# A nanobody against a helical surface of a CbbQ/NirQ/NorQ C-terminal domain

How do you bind a surface where acidic side chains sit right beside aromatic rings? Covering a ring frees it from water, which is usually favorable, but covering a charge is costly unless the binder supplies a partner. That was the problem posed by a helical site on the CbbQ/NirQ/NorQ C-terminal domain-containing protein from Thermodesulfobacteriota.

The target sequence was: MLEPLSPEQLQDYLYFALETAGNRQLMTDELILTLSAHAANNLRVLNQMAAELLATAAQENLPRLDEALFFKLFSPPMTKSQHRRRK

The starting nanobody was: QVQLVESGGGPVEAGGSLRLSCAASGRTSSIRRLAWFRQAPGKEREFLSVLYTSINRVSIADSVKGRFTMSRDPAKITVYLQMNGLKPEDTAVYYCAAQTRRRGLYVDDPSIYDDWGQGTQVTVSS

Computed backbone of the complex, before any changes:
Amino acid sequence: MLEPLSPEQLQDYLYFALETAGNRQLMTDELILTLSAHAANNLRVLNQMAAELLATAAQENLPRLDEALFFKLFSPPMTKSQHRRRK
Amino acid sequence: QVQLVESGGGPVEAGGSLRLSCAASGRTSSIRRLAWFRQAPGKEREFLSVLYTSINRVSIADSVKGRFTMSRDPAKITVYLQMNGLKPEDTAVYYCAAQTRRRGLYVDDPSIYDDWGQGTQVTVSS
């Protein structure tokens, strides 16, 4: 059954999965909120984003995942008029 | 506002079992999470288990996993804590707690729970 889930249900799914795996502290509260808000009310989308974050964490040996990593991986590119990132 | 009433506590011999009940009333549709905690004399409240109502899933604290299980009556807002293999160190007041506000995300933090029962005493003799 693939019914839409509210952001609150997605948050609880993440908490449940992290607690079950023994890794509740792996994600900050801010990341959990951000993931649930950006998952388009869809558990499959949530799982895909979480999997990419976990893969990055494993490759870079990160002990904790935060909101900054989420935006690094999933944000659209910024335009020049918005930032002076090019050096 | 949610009102919570625990029952089923009492004296029990080591190795025995008890089943605690928590009956919820009032604005029960607003309950996001429903949890069991306990508090031994001189100690802080300890998280035991939580029901995530929106996804109908239960999580159990590692310290009691394998001995305690949490369940709900599917037709009611009543949750149970089945406690097996009880030890003297399980002696405590057992509390049911409900989170109804959408703040606070760590389920083992007592401060996120807005409504608490009065508690039921469990005393395990050796």

Every structure and every effect on binding that follows was computed, not measured. Residues are numbered sequentially along each chain, not by an antibody scheme.

In the starting model, the binder's CDR1 residues Arg32 and Arg33 formed salt bridges with the target's Asp12. From CDR2, Tyr52, Ser54, Ile55 and Arg57 covered the target helix between Gln9 and Phe16. From CDR3, Leu105 and Tyr106 reached the target's Tyr15, Arg24 and Asp29. Each variant carried one substitution in the binder and was compared with the best design so far.

## CDR2 along the target helix

We begin with I55N, which decreased predicted affinity. The binder's Ile55 had rested against the target's Gln9 and Asp12, but with asparagine the complex could not be modelled reliably. Losing nonpolar surface may have mattered, though there were no trustworthy new contacts to inspect.

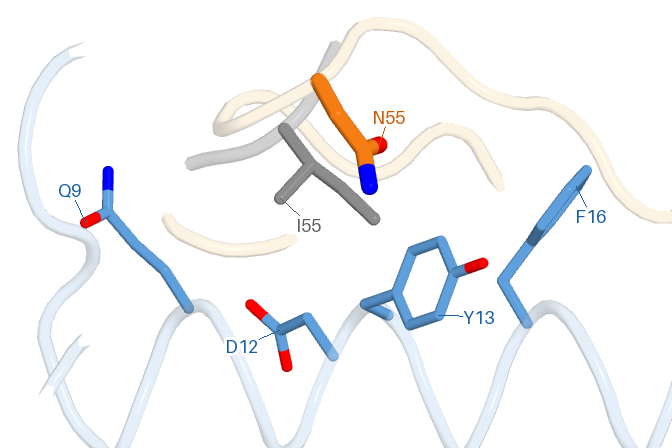
I55N near the target's Gln9, Asp12, Tyr13 and Phe16, with the old side chain gray, the new one orange and target residues blue. Each close-up shows one of several predicted models, with close polar atoms joined by dashes; a bond that most other predictions lack is treated as absent in the text.

The I55V variant was also predicted to bind more weakly, and its placement was likewise uncertain. Valine is just isoleucine minus one carbon, so a nonpolar, branched side chain was apparently not enough. Reach may have counted too.

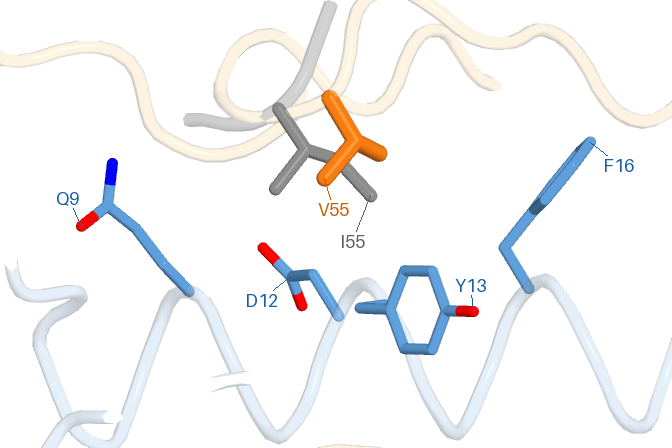
I55V beside the target's Gln9, Asp12, Tyr13 and Phe16.

## CDR3 near the target's Tyr15 and Asp29

L105W was predicted to be tolerated, with essentially no change in affinity. Tryptophan lay against the target's Tyr15 and Asp29, as leucine had, while the binder's Arg32 lost a hydrogen bond to the target's Gln11. The larger ring found room but no new partners, and leucine stayed.

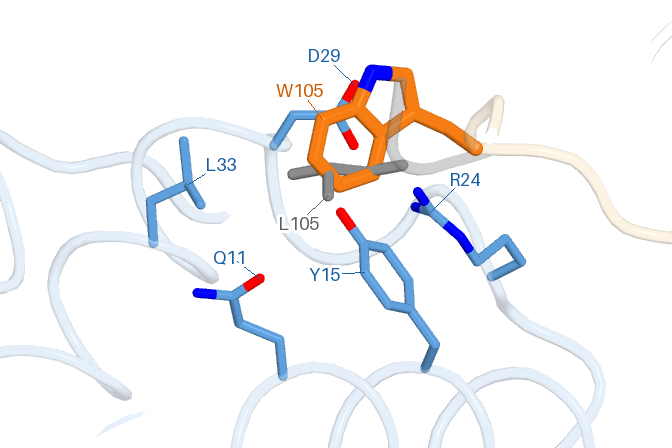
L105W among the target's Gln11, Tyr15, Arg24, Asp29 and Leu33.

Next door, Y106T increased predicted affinity. Tyrosine had leaned on the target's Arg24, whereas threonine only grazed its Tyr15 and Asp29. So where was the gain? The binder's Val107 now met the target's Tyr15 through both nonpolar contact and a backbone hydrogen bond. The binder's Arg32 also gained a salt bridge to the target's Glu8, while losing its bond to Gln11. Removing the bulky ring plausibly let the loop settle more closely, and Y106T was carried forward.

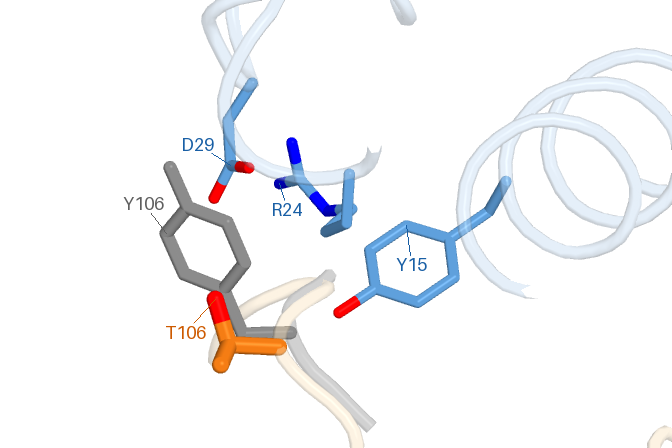
Y106T with the target's Tyr15, Arg24 and Asp29.

## CDR2 around the target's Phe16

S59A was predicted to be damaging. Serine had only brushed the target's Phe16 and Glu19, and alanine made firmer contact with Glu19. But over in CDR3, Val107 lost its hold on the target's Tyr15, and Leu105 no longer touched the target's Ile32. A hydroxyl probably suited the neighboring acid better than a methyl group did, although the contacts did not explain why CDR3 responded. Serine was retained.

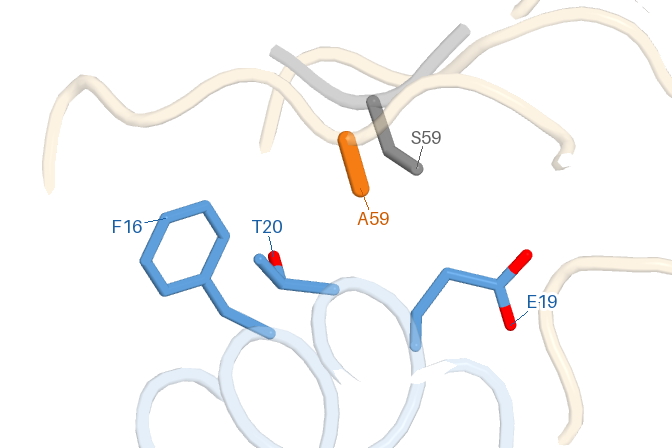
S59A near the target's Phe16, Glu19 and Thr20.

With I55K, predicted affinity decreased sharply. Isoleucine had by now been touching the target's Phe16 as well as Gln9 and Asp12, and the lysine variant gave no dependable binding arrangement. You might expect a positive charge to be welcome near an aspartate, but a long, charged chain was presumably a poor replacement for a compact nonpolar one.

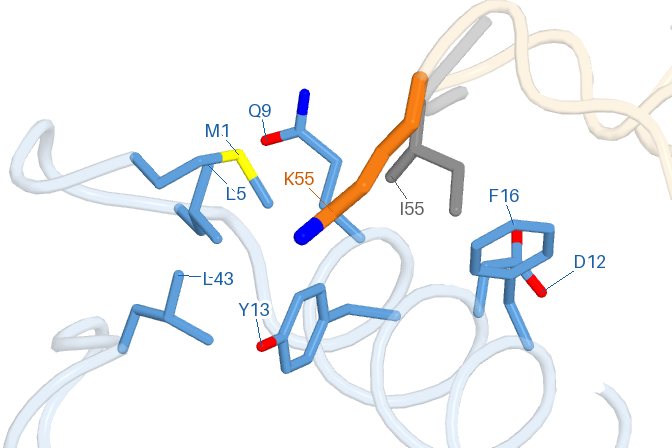
I55K laid onto the earlier design's pose, with target residues including Gln9, Asp12, Tyr13 and Phe16.

The Y52F variant was predicted to bind more tightly. Phenylalanine kept tyrosine's contacts with the target's Asp12, Tyr15 and Phe16, and the binder's Arg32 recovered its hydrogen bond to the target's Gln11. Only a hydroxyl had gone, which suggests that the ring did the useful work and the hydroxyl may have been costly to take out of water. The best design so far became Y52F/Y106T.

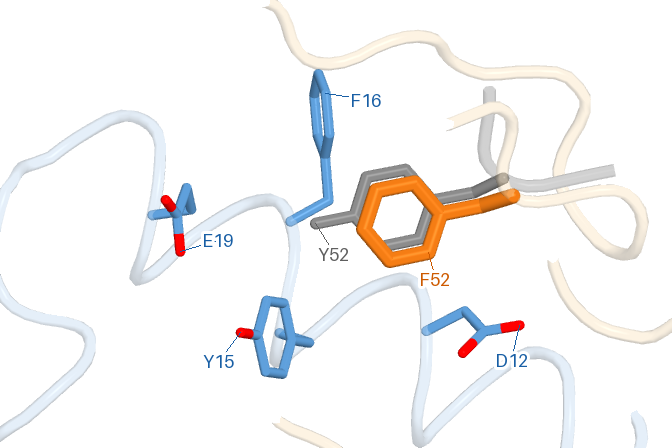
Y52F against the target's Asp12, Tyr15, Phe16 and Glu19.

## The side chains surrounding the target's Tyr15

V107M left predicted affinity about where it was. Methionine preserved valine's backbone hydrogen bond and nonpolar contact with the target's Tyr15, and extended to its Glu19. That extra touch against a charged residue seemed to add little, so valine remained.

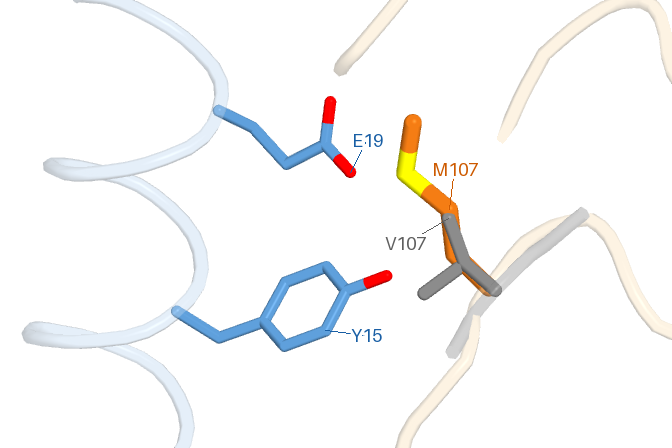
V107M beside the target's Tyr15 and Glu19.

L105F was predicted to be severely damaging. In the best design so far, leucine fitted against the target's Tyr15, Asp29, Ile32 and Leu33. Phenylalanine exchanged Ile32 for the target's Gln11, and the binder's Arg32 lost its bond to that glutamine. A flat ring may have matched this patch less well than a branched chain. Size alone was no explanation, though, since tryptophan had been tolerated in an earlier background.

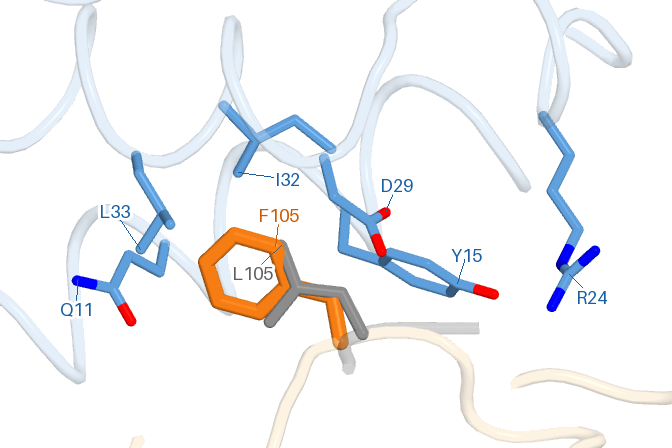
L105F among the target's Gln11, Tyr15, Arg24, Asp29, Ile32 and Leu33.

A large decrease in predicted affinity came with F52L. Leucine still touched the target's Asp12 and Phe16, but fell short of Tyr15, which phenylalanine had reached. That target tyrosine also lost its contact with the binder's Leu105 and its hydrogen bond to the Val107 backbone. The ring at position 52 therefore seemed to support a cluster that joined CDR2 and CDR3 around Tyr15, and it was kept.

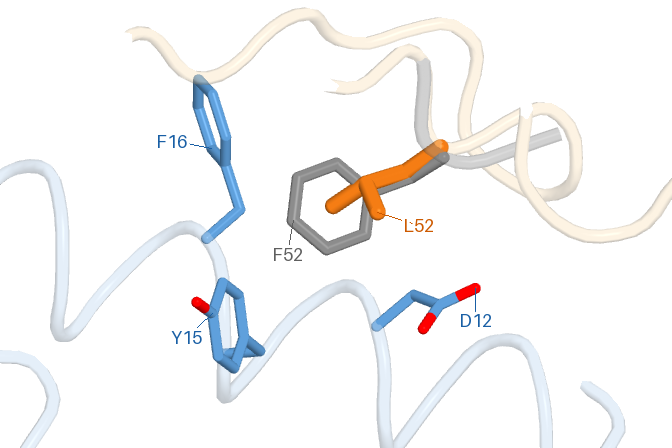
F52L with the target's Asp12, Tyr15 and Phe16.

## The target's acidic side chains

The R33S variant was predicted to bind much more weakly. Arginine had formed a salt bridge with the target's Asp12, while serine made no lasting contact with the target. The binder's Arg102 moved its own salt bridge from the target's Glu8 to Asp12, and Arg32 again lost its bond to the target's Gln11. Borrowing an arginine from elsewhere apparently could not replace the one at position 33.

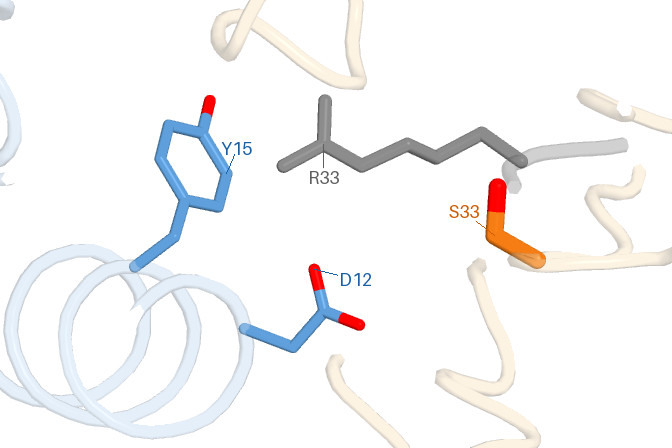
R33S near the target's Asp12 and Tyr15.

V107S decreased predicted affinity. Valine had held the target's Tyr15, whereas serine turned to the target's Glu19, hydrogen bonding through both backbone and side chain. Those bonds had to compete with water, and probably did not repay the loss of the tyrosine. This fitted the tolerance of methionine, which had kept that contact. Neither serine variant was carried forward.

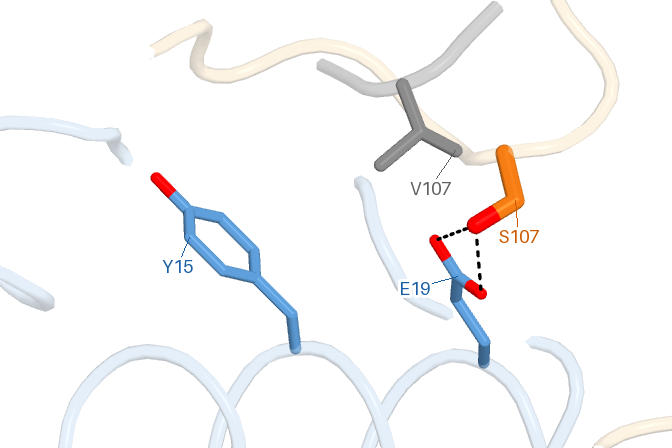
V107S with the target's Tyr15 and Glu19.

S54L was predicted to be advantageous. Serine had touched the target's Gln9 and hydrogen bonded to its Asp12. Leucine gave up those contacts, kept a backbone hydrogen bond to Gln9, and lay against the target's Glu8, which lost its salt bridge to the binder's Arg102. Remember that glutamate has a nonpolar stem. Covering it may have been worth more than the lost polar contacts, especially with Asp12 already paired with arginines. The best design so far was now Y52F/S54L/Y106T.

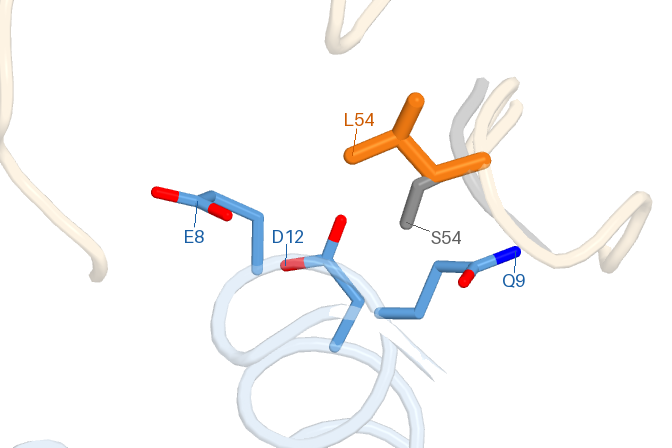
S54L beside the target's Glu8, Gln9 and Asp12.

In this new background, R33S again caused a steep decrease in predicted affinity. The salt bridge to the target's Asp12 vanished, and serine found no stable partner. This time the binder's Ser59 also lost a hydrogen bond it had been making to the target's Glu19. The side effects differed between backgrounds, so the missing salt bridge was the likeliest common cause.

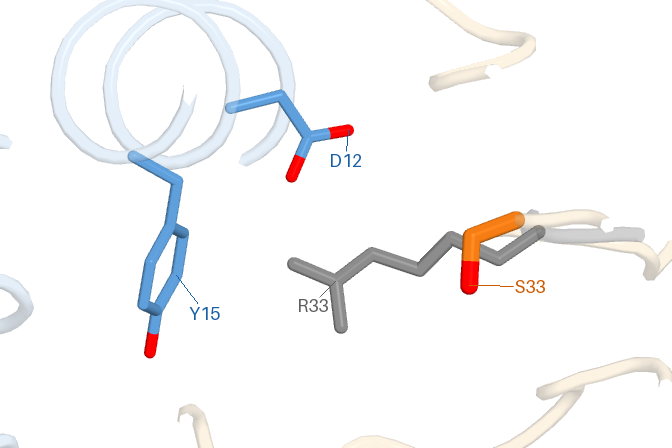
R33S in the design carrying Leu54, near the target's Asp12 and Tyr15.

## CDR2 from the target's Gln9 to Phe16

I55L was predicted to be strongly damaging. Isoleucine now spanned the target's Gln9, Asp12, Tyr13 and Phe16. Leucine kept the others but lost Gln9, as did the backbone hydrogen bond from the binder's Leu54. These two side chains are isomers, so the position of the branch appeared to matter. Together with the other substitutions here, this pointed to a need for isoleucine's particular shape and length.

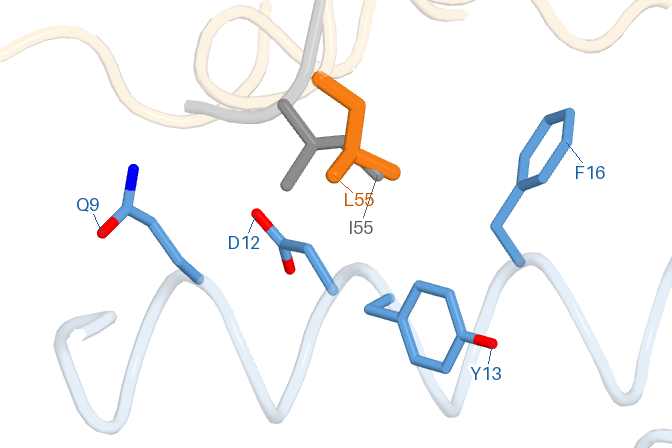
I55L against the target's Gln9, Asp12, Tyr13 and Phe16.

The F52E variant was predicted to bind far more weakly. Phenylalanine had nestled against the target's Asp12, Tyr15 and Phe16, but glutamate yielded no credible model of the complex. It removed the ring and would have placed a negative charge near Asp12, and either could have contributed.

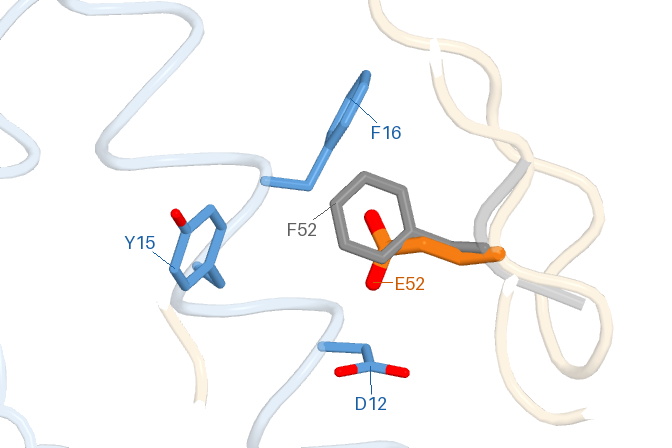
F52E laid onto the earlier design's pose, with the target's Asp12, Tyr15 and Phe16.

## What this surface asked of a binder

The best design overall was Y52F/S54L/Y106T. It was predicted to bind much more tightly than the starting nanobody, and its interface was modelled with confidence.

Its sequence was: QVQLVESGGGPVEAGGSLRLSCAASGRTSSIRRLAWFRQAPGKEREFLSVLFTLINRVSIADSVKGRFTMSRDPAKITVYLQMNGLKPEDTAVYYCAAQTRRRGLTVDDPSIYDDWGQGTQVTVSS

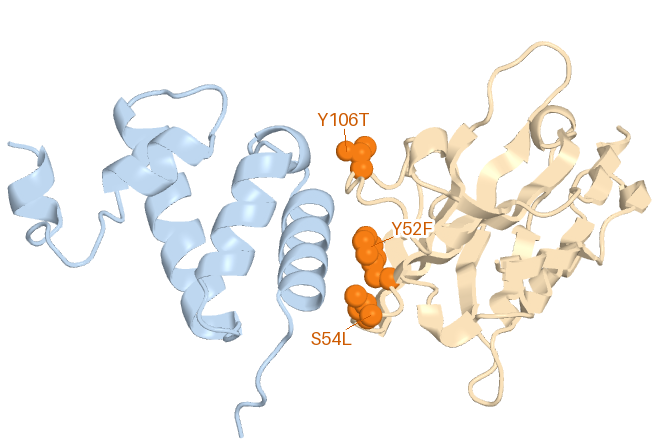
The whole final complex, with the target pale blue, the binder pale orange and the side chains that differ from the start as orange spheres.

So what did the predictions favor? At the target's Asp12, they favored positive charge, supplied by the binder's Arg33 alongside Arg32, which was never substituted. Along the same target helix, they favored closely fitted nonpolar side chains from the binder: phenylalanine at 52 against Tyr15 and Phe16, leucine at 54 against Glu8, and isoleucine at 55 spanning Gln9 to Phe16. The binder's Ser59 was preferred to alanine beside the target's Glu19.

In CDR3, they favored leucine at 105 against the target's Tyr15, Ile32 and Leu33, with tryptophan tolerated in the starting background. Threonine was preferred to tyrosine at 106, and a nonpolar residue such as valine or methionine at 107 maintained the hold on the target's Tyr15.

The predictions argued against removing the binder's Arg33, losing the ring at 52, placing phenylalanine at 105, or trading the nonpolar contact at 107 for hydrogen bonds. They also argued against every replacement tried for Ile55, even its closest chemical relatives.